Q: The target is the polymerase beta domain protein region protein from the Parcubacteria group.

Target sequence: MKIVEIRRKTAPVFEAYNVKFAGLFGSYARGKPGTRSDIDIAVILGPDADLFDFVGLKLDLRKVLKKPVDLVTYRTMYPYVKRSAKRGMKKLYGQTAH

Starting binder: MSKKKKEKLKKKLKDFIKSQEDNPDFLVDIFKNKYGATSFEEIEEILQLIFGSYFRLQLDKNGVDSEEAEEEVEEEIKEKAKELAKEVLKKLKQ

Here is the predicted structure of the unmutated complex.
């Protein structure tokens, strides 16, 4: 599955969950996913989002992608992991003003 | 240093799981109205995701390596999710 298809399938889900930013990282962003690789996605959620919104987003992403999804919040990533992920990250949705 | 912090976060996970066990009506509402999940398999899987996601977010927020810590609680999460899923399913059928 290529990034254009990932972006197309996930955009309606990100809109429904009021996601502020979503980026693809990891093996799918590099174009070399393994057989059972998770699709790695970092998100920035709105200020009112809770754990159950996060889980709901993950579930709906799994449904449209039909693949395992590793979803992380961008705000809680370790700083050095955040910088590394950002360098290889491909935008799926929203603004990257940072 | 991080081993002591990891054990504190494992305790937070156990406390979180217990809080969900103590408030099953809230979970019934969430599963029915937010997730649209009504089968035992769906409920069990989503509970594993809820508990796992809670723990992962705590680990990330506190700067603890998540891979080993997640493996150490995996079986407890599975067992607790299975137990709670039975109760949630029972209430969904009422």
């Amino acid at each position: 599955m290529k990034i254009v298809e990932i972006r197309r399938k996930t955009a309606p889900v990100f809109e429904a969950y009021n996601v502020k930013f979503a980026g693809l990282f990891g093996s799918y962003a590099r174009g070399k996913p393994g057989t059972r690789s998770d699709i790695d996605i970092a998100v920035i959620l709105g200020p009112d989002a809770d754990l159950f919104d996060f889980v709901g987003l993950k579930l709906d992403l799994r449904k449209v992608l039909k693949k395992p999804v590793d979803l992380v919040t961008y705000r809680t990533m370790y700083p050095y992991v955040k910088r590394s992920a950002k360098r290889g990250m491909k935008k799926l949705y929203g603004q990257t003003a940072h | 240093m991080s081993k002591k912090k990891k054990e504190k976060l494992k305790k937070k996970l156990k406390d979180f799981i217990k809080s969900q066990e103590d408030n099953p009506d809230f979970l019934v509402d969430i599963f029915k109205n937010k997730y649209g999940a009504t089968s035992f398999e769906e409920i069990e899987e989503i509970l594993q995701l809820i508990f796992g996601s809670y723990f992962r977010l705590q680990l990330d927020k506190n700067g603890v390596d998540s891979e080993e810590a997640e493996e150490e609680v995996e079986e407890e999460i599975k067992e607790k999710a299975k137990e709670l899923a039975k109760e949630v399913l029972k209430k969904l059928k009422q």

A: All structures and outcomes here are computed predictions, not measurements.

Q: What happens when the binder has valine in place of Leu49 and serine in place of Asp60?

A: The pair is predicted to be neutral, so the starting binder remains the current lead. In the third helix, the shorter Val49 trades the target's Leu59 for Val55 and Lys58. Ser60 still touches the target's Thr76 and adds a hydrogen bond to its Arg75 backbone, without net benefit.

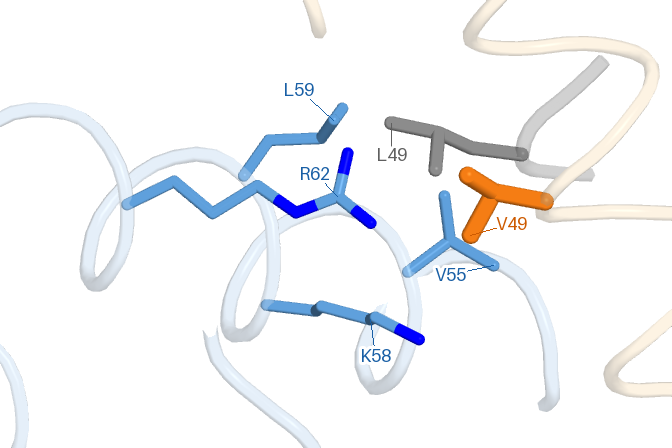
Valine in place of Leu49 near target Val55, Lys58 and Leu59, with the old side chain gray, the new one orange and target residues blue. In every panel, a dashed line is a polar contact in that particular model; some don't hold up in repeat predictions, and the text doesn't count them.

Q: What about tyrosine in place of Phe16, phenylalanine in place of Ile46 and leucine in place of Ile50?

A: Predicted affinity is lower. Phe46 and Leu50 reach more of the target's hydrophobic patch, but Tyr16, in the first helix, only grazes the target's Leu51, where phenylalanine sits snugly. The binder's Lys34 and Tyr35 also lose packing, which may outweigh the gains.

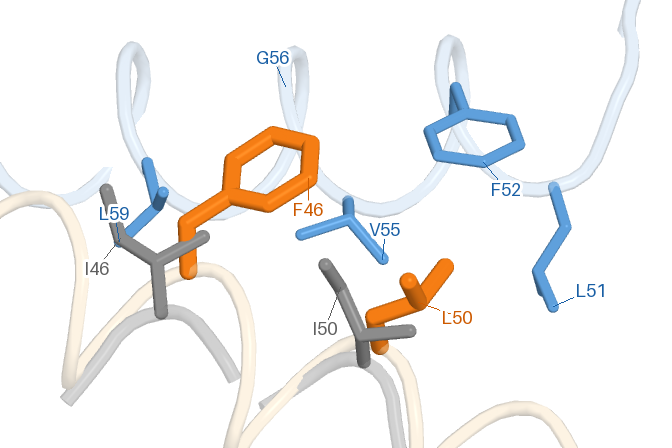
Leucine in place of Ile50 and phenylalanine in place of Ile46, by target Phe52, Val55 and Leu59.

Q: And phenylalanine in place of Tyr54, with lysine in place of Val64?

A: Predicted affinity is about the same, and neither is kept. Either ring at position 54 rests on the target's Leu51, suggesting the hydroxyl is dispensable. Loop position 64 makes no lasting contact either way.

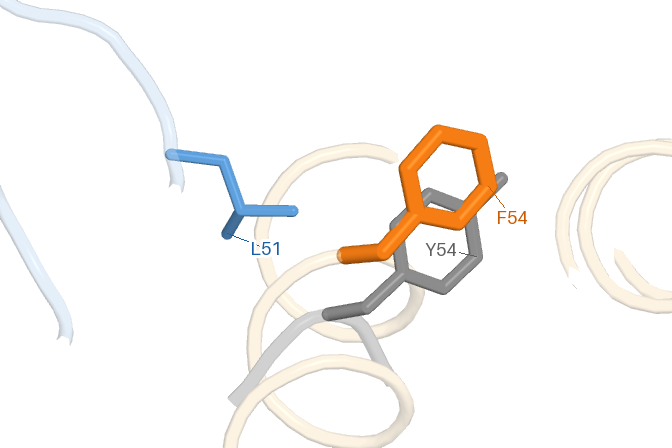
Phenylalanine in place of Tyr54, beside target Leu51.

Q: How about methionine in place of Phe31, isoleucine in place of Leu49 and proline in place of Asp65?

A: These changes are expected to help, and this becomes the current lead. Ile49, branched close to the backbone, lies against the target's Val55 instead of Leu59. Pro65 brushes the target's Tyr78 and may stiffen the binder's loop, while Met31 has no steady contact. No single change can take the credit.

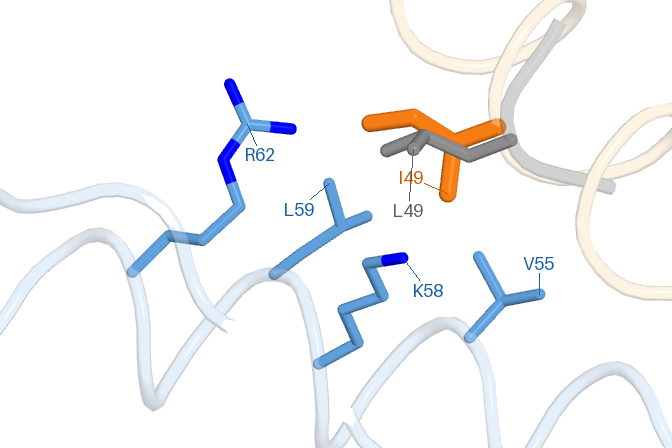
Isoleucine in place of Leu49, near target Val55 and Leu59.

Q: What comes of leucine in place of Lys34 and phenylalanine in place of Ile49?

A: This is expected to be a much weaker binder. Lys34, in the second helix, forms a salt bridge with the target's Asp53 and leans on its Phe52; uncharged leucine loses the bridge and most of the packing. Bulky Phe49 leaves the target's Val55 for Lys58, Leu59 and Arg62.

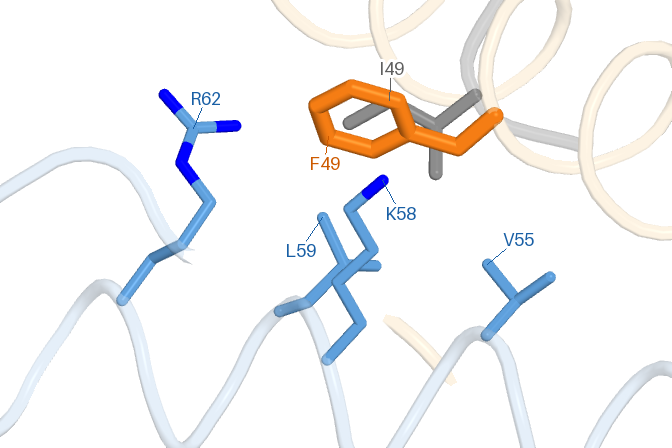
Phenylalanine in place of Ile49, with target Val55, Lys58, Leu59 and Arg62.

Q: What of tyrosine in place of Phe16, histidine in place of both Lys34 and Ile50, and isoleucine in place of Leu57?

A: Together they are predicted to be strongly deleterious. The salt bridge to the target's Asp53 disappears, Tyr16 loosens from its Leu51, and Ile57 leaves its Phe54. His50 puts a polar ring against the target's Leu51, Phe52 and Val55, probably a poor match for such a greasy surface.

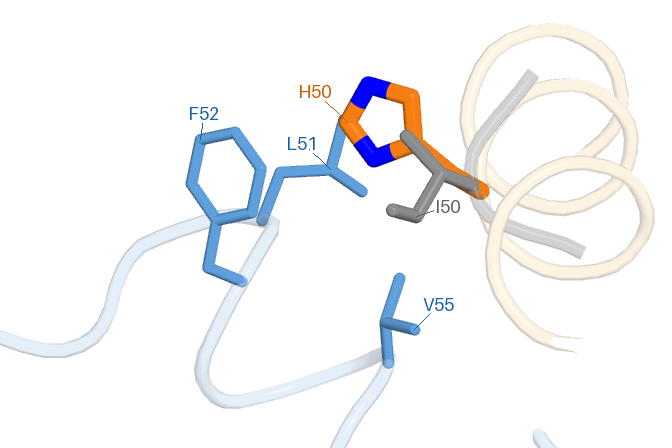
Histidine in place of Ile50, near target Leu51, Phe52 and Val55.

Q: Suppose a trial has valine in place of Leu27, leucine in place of Arg56, tyrosine in place of Leu57 and arginine in place of Ser66?

A: The set is predicted to be neutral, and the current lead stands. Leu56 gives up the salt bridge with the target's Asp70, while Tyr57 meets the target's Thr76 instead of Phe54. Val27 and Arg66 make little or no contact. Either the bridge matters little here or other changes offset its loss.

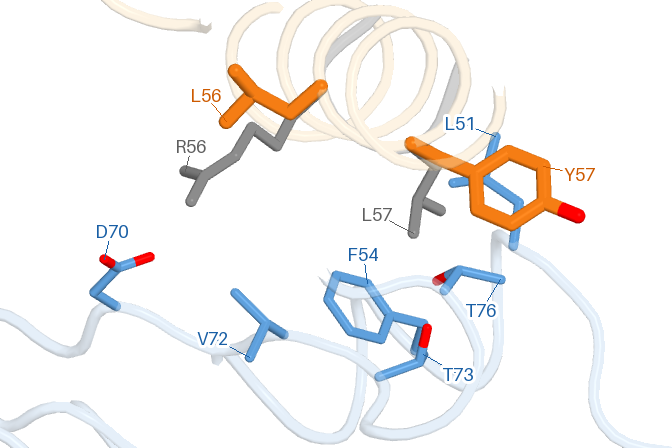
Tyrosine in place of Leu57 and leucine in place of Arg56, with target Phe54, Asp70 and Thr76.

Q: And leucine in place of Phe16, with tyrosine in place of Leu59?

A: Predicted affinity is far lower. The smaller Leu16 no longer holds the target's Leu51. The binder's position 59 has no steady target contact before or after, so the lost ring is the visible suspect, though tyrosine could also disturb the binder's fold.

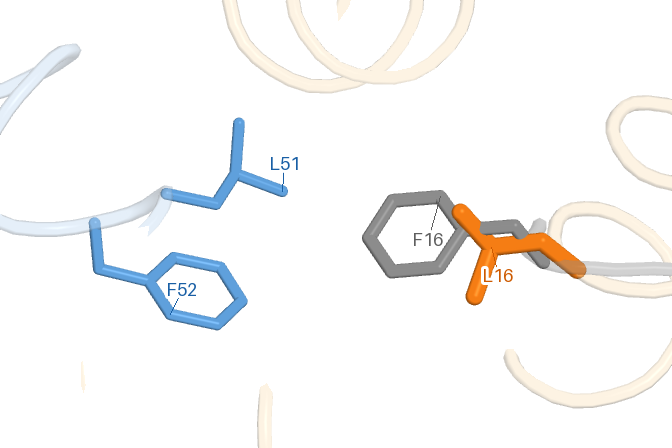
Leucine in place of Phe16, near target Leu51 and Phe52.

Q: What do asparagine in place of Asp29 and isoleucine in place of Leu57 do?

A: They are predicted to be beneficial, and both join the current lead. The contacts explain little: Asn29 stays off the target, and Ile57 rests on the target's Phe54 just as leucine does. Nearby, the binder's Lys61 gains contact with the target's Thr76.

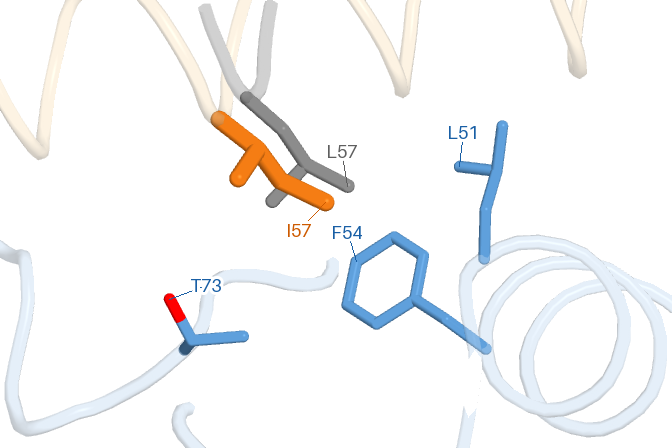
Isoleucine in place of Leu57, with target Leu51, Phe54 and Thr73.

Q: How about alanine in place of Tyr35, proline in place of Asp60, arginine in place of Lys61 and histidine in place of Gly63?

A: By the model, this design is much less likely to bind. It cannot be placed reliably on the target, so its contacts are unknown. Alanine lacks the hydroxyl that bonds to the target's Phe52 backbone and the ring that covers its Val55, Gly56 and Leu59. Proline may also distort the binder's third helix.

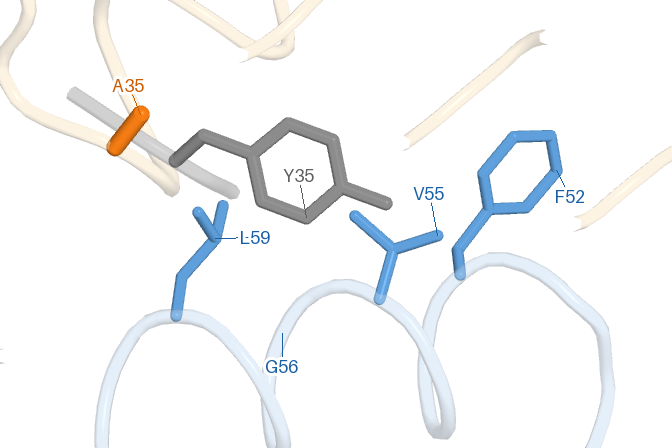
Alanine in place of Tyr35, with target Phe52, Val55, Gly56 and Leu59.

Q: What about leucine in place of Gln20 and phenylalanine in place of Tyr54?

A: They are expected to neither help nor hurt, and are left out. Position 20 only skims the target's Phe52 either way, and Phe54 again preserves the binder's contact with the target's Leu51.

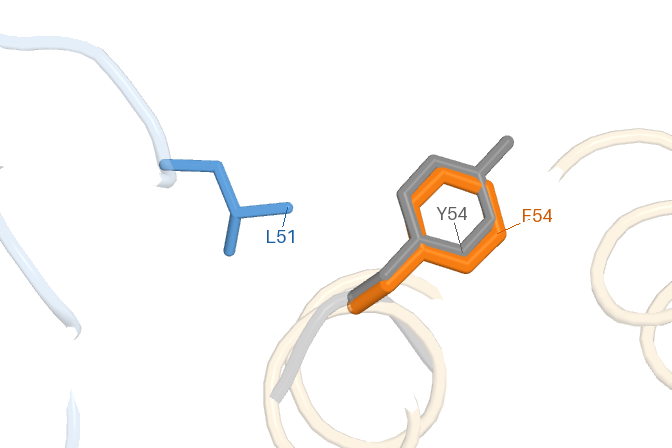
Phenylalanine in place of Tyr54, next to target Leu51.

Q: And tyrosine in place of Ile49, with threonine in place of Asp60?

A: These are expected to hurt badly, and no trustworthy arrangement of the complex emerges. A large ring may not fit where Ile49 meets the target's Val55 and Lys58. Threonine, a poor helix former, could also unsettle the stretch facing the target's Thr76.

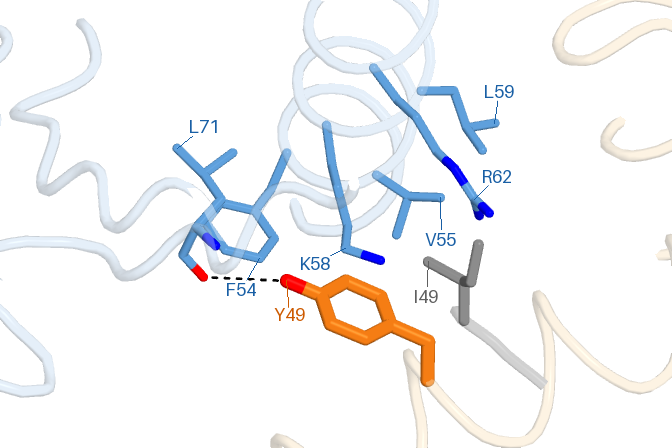
Tyrosine in place of Ile49, with target Val55, Lys58 and their neighbours.

Q: What follows from isoleucine in place of both Tyr35 and Asp60, plus leucine in place of Ile50?

A: A far weaker binder is expected, and it shifts on the target. Ile35 cannot hydrogen-bond to the target's Phe52 backbone, and Ile60 moves to the target's Met77 and Tyr80. Leu50 keeps its partners and adds the target's Leu51, but the binder's Phe16 and Tyr54 both let go of that residue.

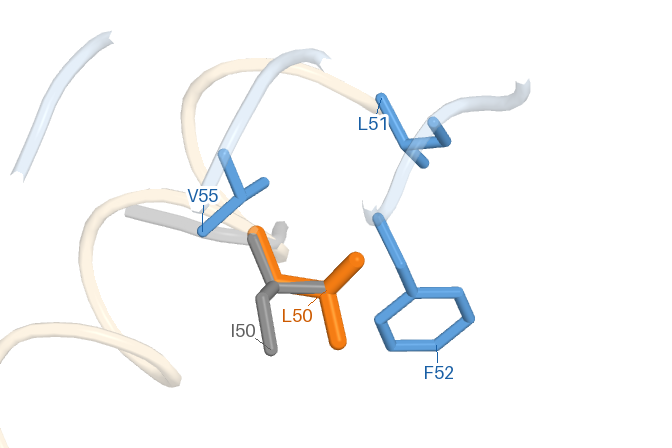
Leucine in place of Ile50, by target Leu51, Phe52 and Val55.

Q: What about glutamate in place of Lys4, arginine in place of Lys14, serine in place of Thr38 and proline in place of Ser66?

A: Predicted affinity hardly moves, so the current lead stays. None of these first-helix and loop positions touches the target consistently. New contacts from the binder's Asp60 and Pro65 to the target's Met77 and Tyr78, respectively, bring no evident gain.

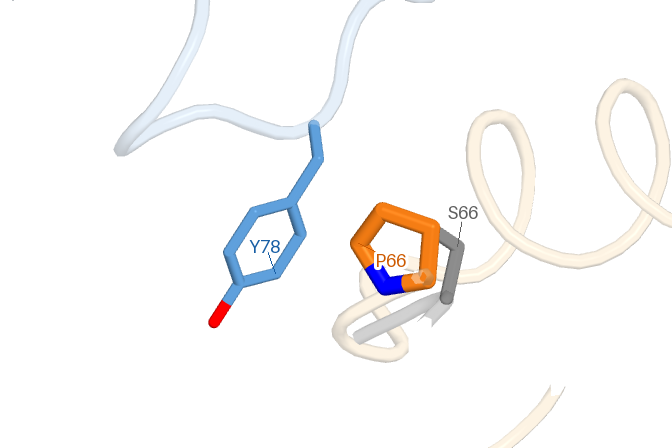
Proline in place of Ser66, with target Tyr78.

Q: How does a trial fare with alanine in place of both Lys8 and Leu59, glycine in place of Asp60 and leucine in place of Val64?

A: It is expected to give a stronger binder, which becomes the current lead. Gly60 gives up the target's Thr76 and just brushes its Arg75; the other changed residues make no steady contact. The binder's Ile57 and Lys61 lose packing, but its Arg56 now lies against the target's Thr76 and Tyr78 and hydrogen-bonds to the Thr76 backbone. Removing aspartate may free the arginine to do so, though this trial does not isolate that effect.

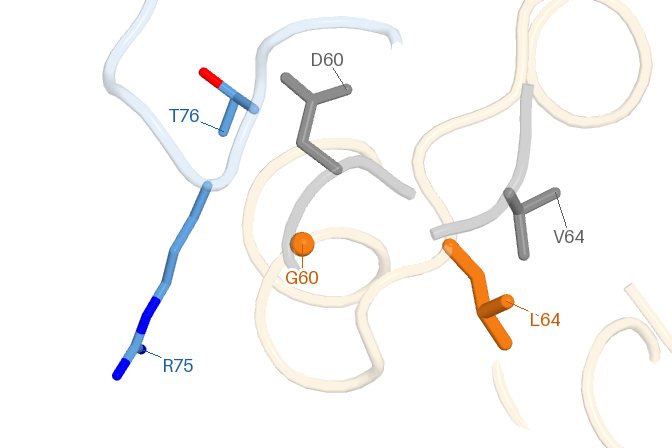
Glycine in place of Asp60 and leucine in place of Val64, with target Arg75 and Thr76.

Q: And tyrosine in place of Phe16, with valine in place of Ile57?

A: The pair is predicted to be deleterious. Tyr16 again makes only glancing contact with the target's Leu51, perhaps because its hydroxyl suits the nonpolar surroundings poorly. The shorter Val57 loses a faint touch on that same residue.

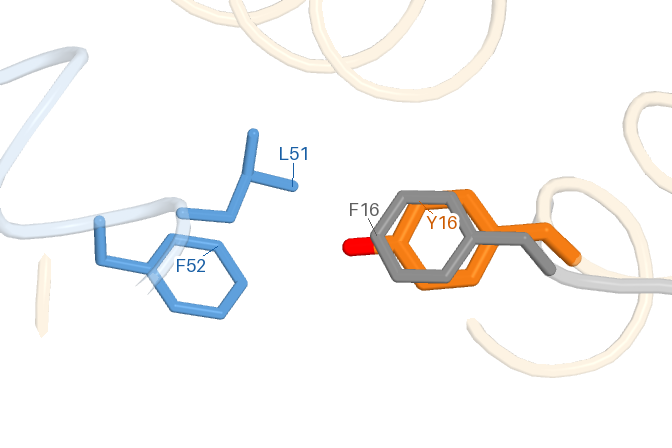
Tyrosine in place of Phe16, near target Leu51 and Phe52.

Q: What of valine in place of Gln20, methionine in place of Ile49, aspartate in place of Arg56 and arginine in place of Glu70?

A: The model makes this design less likely to bind. Asp56 loses the target's Asp70, Thr76 and Tyr78, and its charge may repel Asp70. In the fourth helix, Arg70 drops glutamate's hydrogen bond to the target's Tyr78. Met49 keeps the target's Val55 and extends to Leu59 and Arg62, while Val20 has no lasting contact.

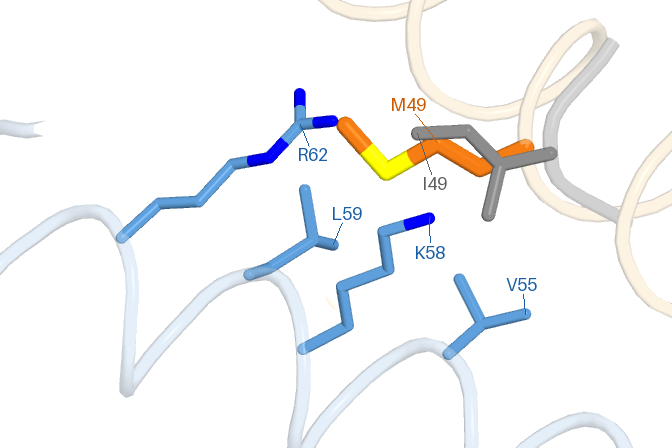
Methionine in place of Ile49, with target Val55, Leu59 and Arg62.

Q: What happens with histidine in place of Lys34, phenylalanine in place of Tyr35, aspartate in place of Glu67 and glutamine in place of Glu70?

A: Predicted affinity is much lower. Phe35 keeps the ring packing but loses the hydrogen bond to the target's Phe52 backbone; His34 makes one there but forfeits the salt bridge to the target's Asp53. Asp67 and Gln70 lose hydrogen bonds to the target's Tyr80 and Tyr78, and the binder's Arg56 loses contacts too. The damage is probably shared.

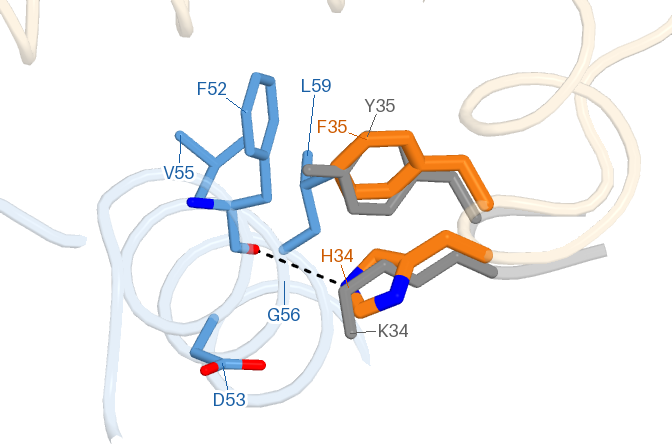
Phenylalanine in place of Tyr35 and histidine in place of Lys34, by target Phe52, Asp53 and Val55.

Q: How about tyrosine in place of both Phe16 and Arg56, with leucine in place of Ile49?

A: This combination is expected to hurt greatly. Tyr56 rests on the target's Val72 but replaces none of arginine's polar bonds, and the binder's Pro65 and Glu67 lose contacts as well. Leu49 slips off the target's Val55, and Tyr16 loosens from its Leu51.

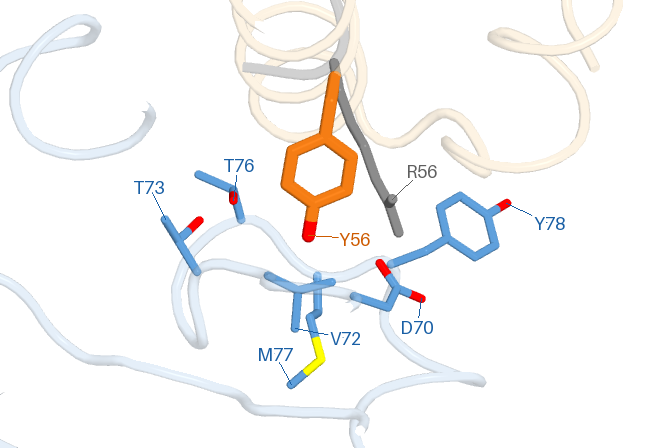
Tyrosine in place of Arg56, with target Asp70, Val72, Thr76 and Tyr78.

Q: Which design is best overall?

A: It is the current lead, carrying Ala8, Asn29, Met31, Ile49, Ile57, Ala59, Gly60, Leu64 and Pro65. Its predicted affinity is far higher than the starting binder's, and its interface is modelled confidently.

Final binder: MSKKKKEALKKKLKDFIKSQEDNPDFLVNIMKNKYGATSFEEIEEILQIIFGSYFRIQAGKNGLPSEEAEEEVEEEIKEKAKELAKEVLKKLKQ

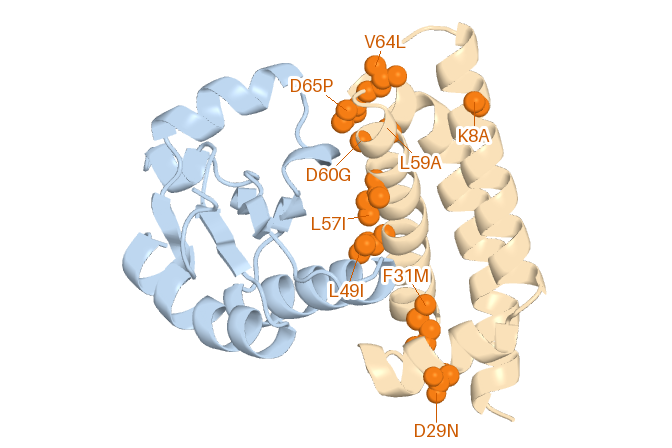
The final complex, with the target pale blue, the binder pale orange and side chains that differ from the start as orange spheres.

Q: What does this target want from a binder?

A: The predictions favor nonpolar cover for the target's Leu51, Phe52, Val55 and Leu59. On the binder, that means phenylalanine at 16, tyrosine or phenylalanine at 54, and compact, branched side chains such as isoleucine at 46, 49 and 50, supported by Phe26 and Ile30. Tyr35 supplies both a ring and a hydrogen bond.

Around that patch, they favor complementary charges: the binder's Lys34, Glu45 and Arg56 pair with the target's Asp53, Arg62 and Asp70. The binder's Arg56, Pro65, Glu67 and Glu70 also hold the target's stretch from Thr76 to Tyr80, with Gly60 perhaps leaving room.

Because changes come in groups, individual blame remains an inference. Still, the predictions favor avoiding tyrosine or leucine at binder position 16, aromatic rings at 49, histidine or leucine at 50, and proline, threonine or isoleucine at 60. They also favor keeping Lys34 and Tyr35, and Arg56 once it reaches the target's Thr76 and Tyr78.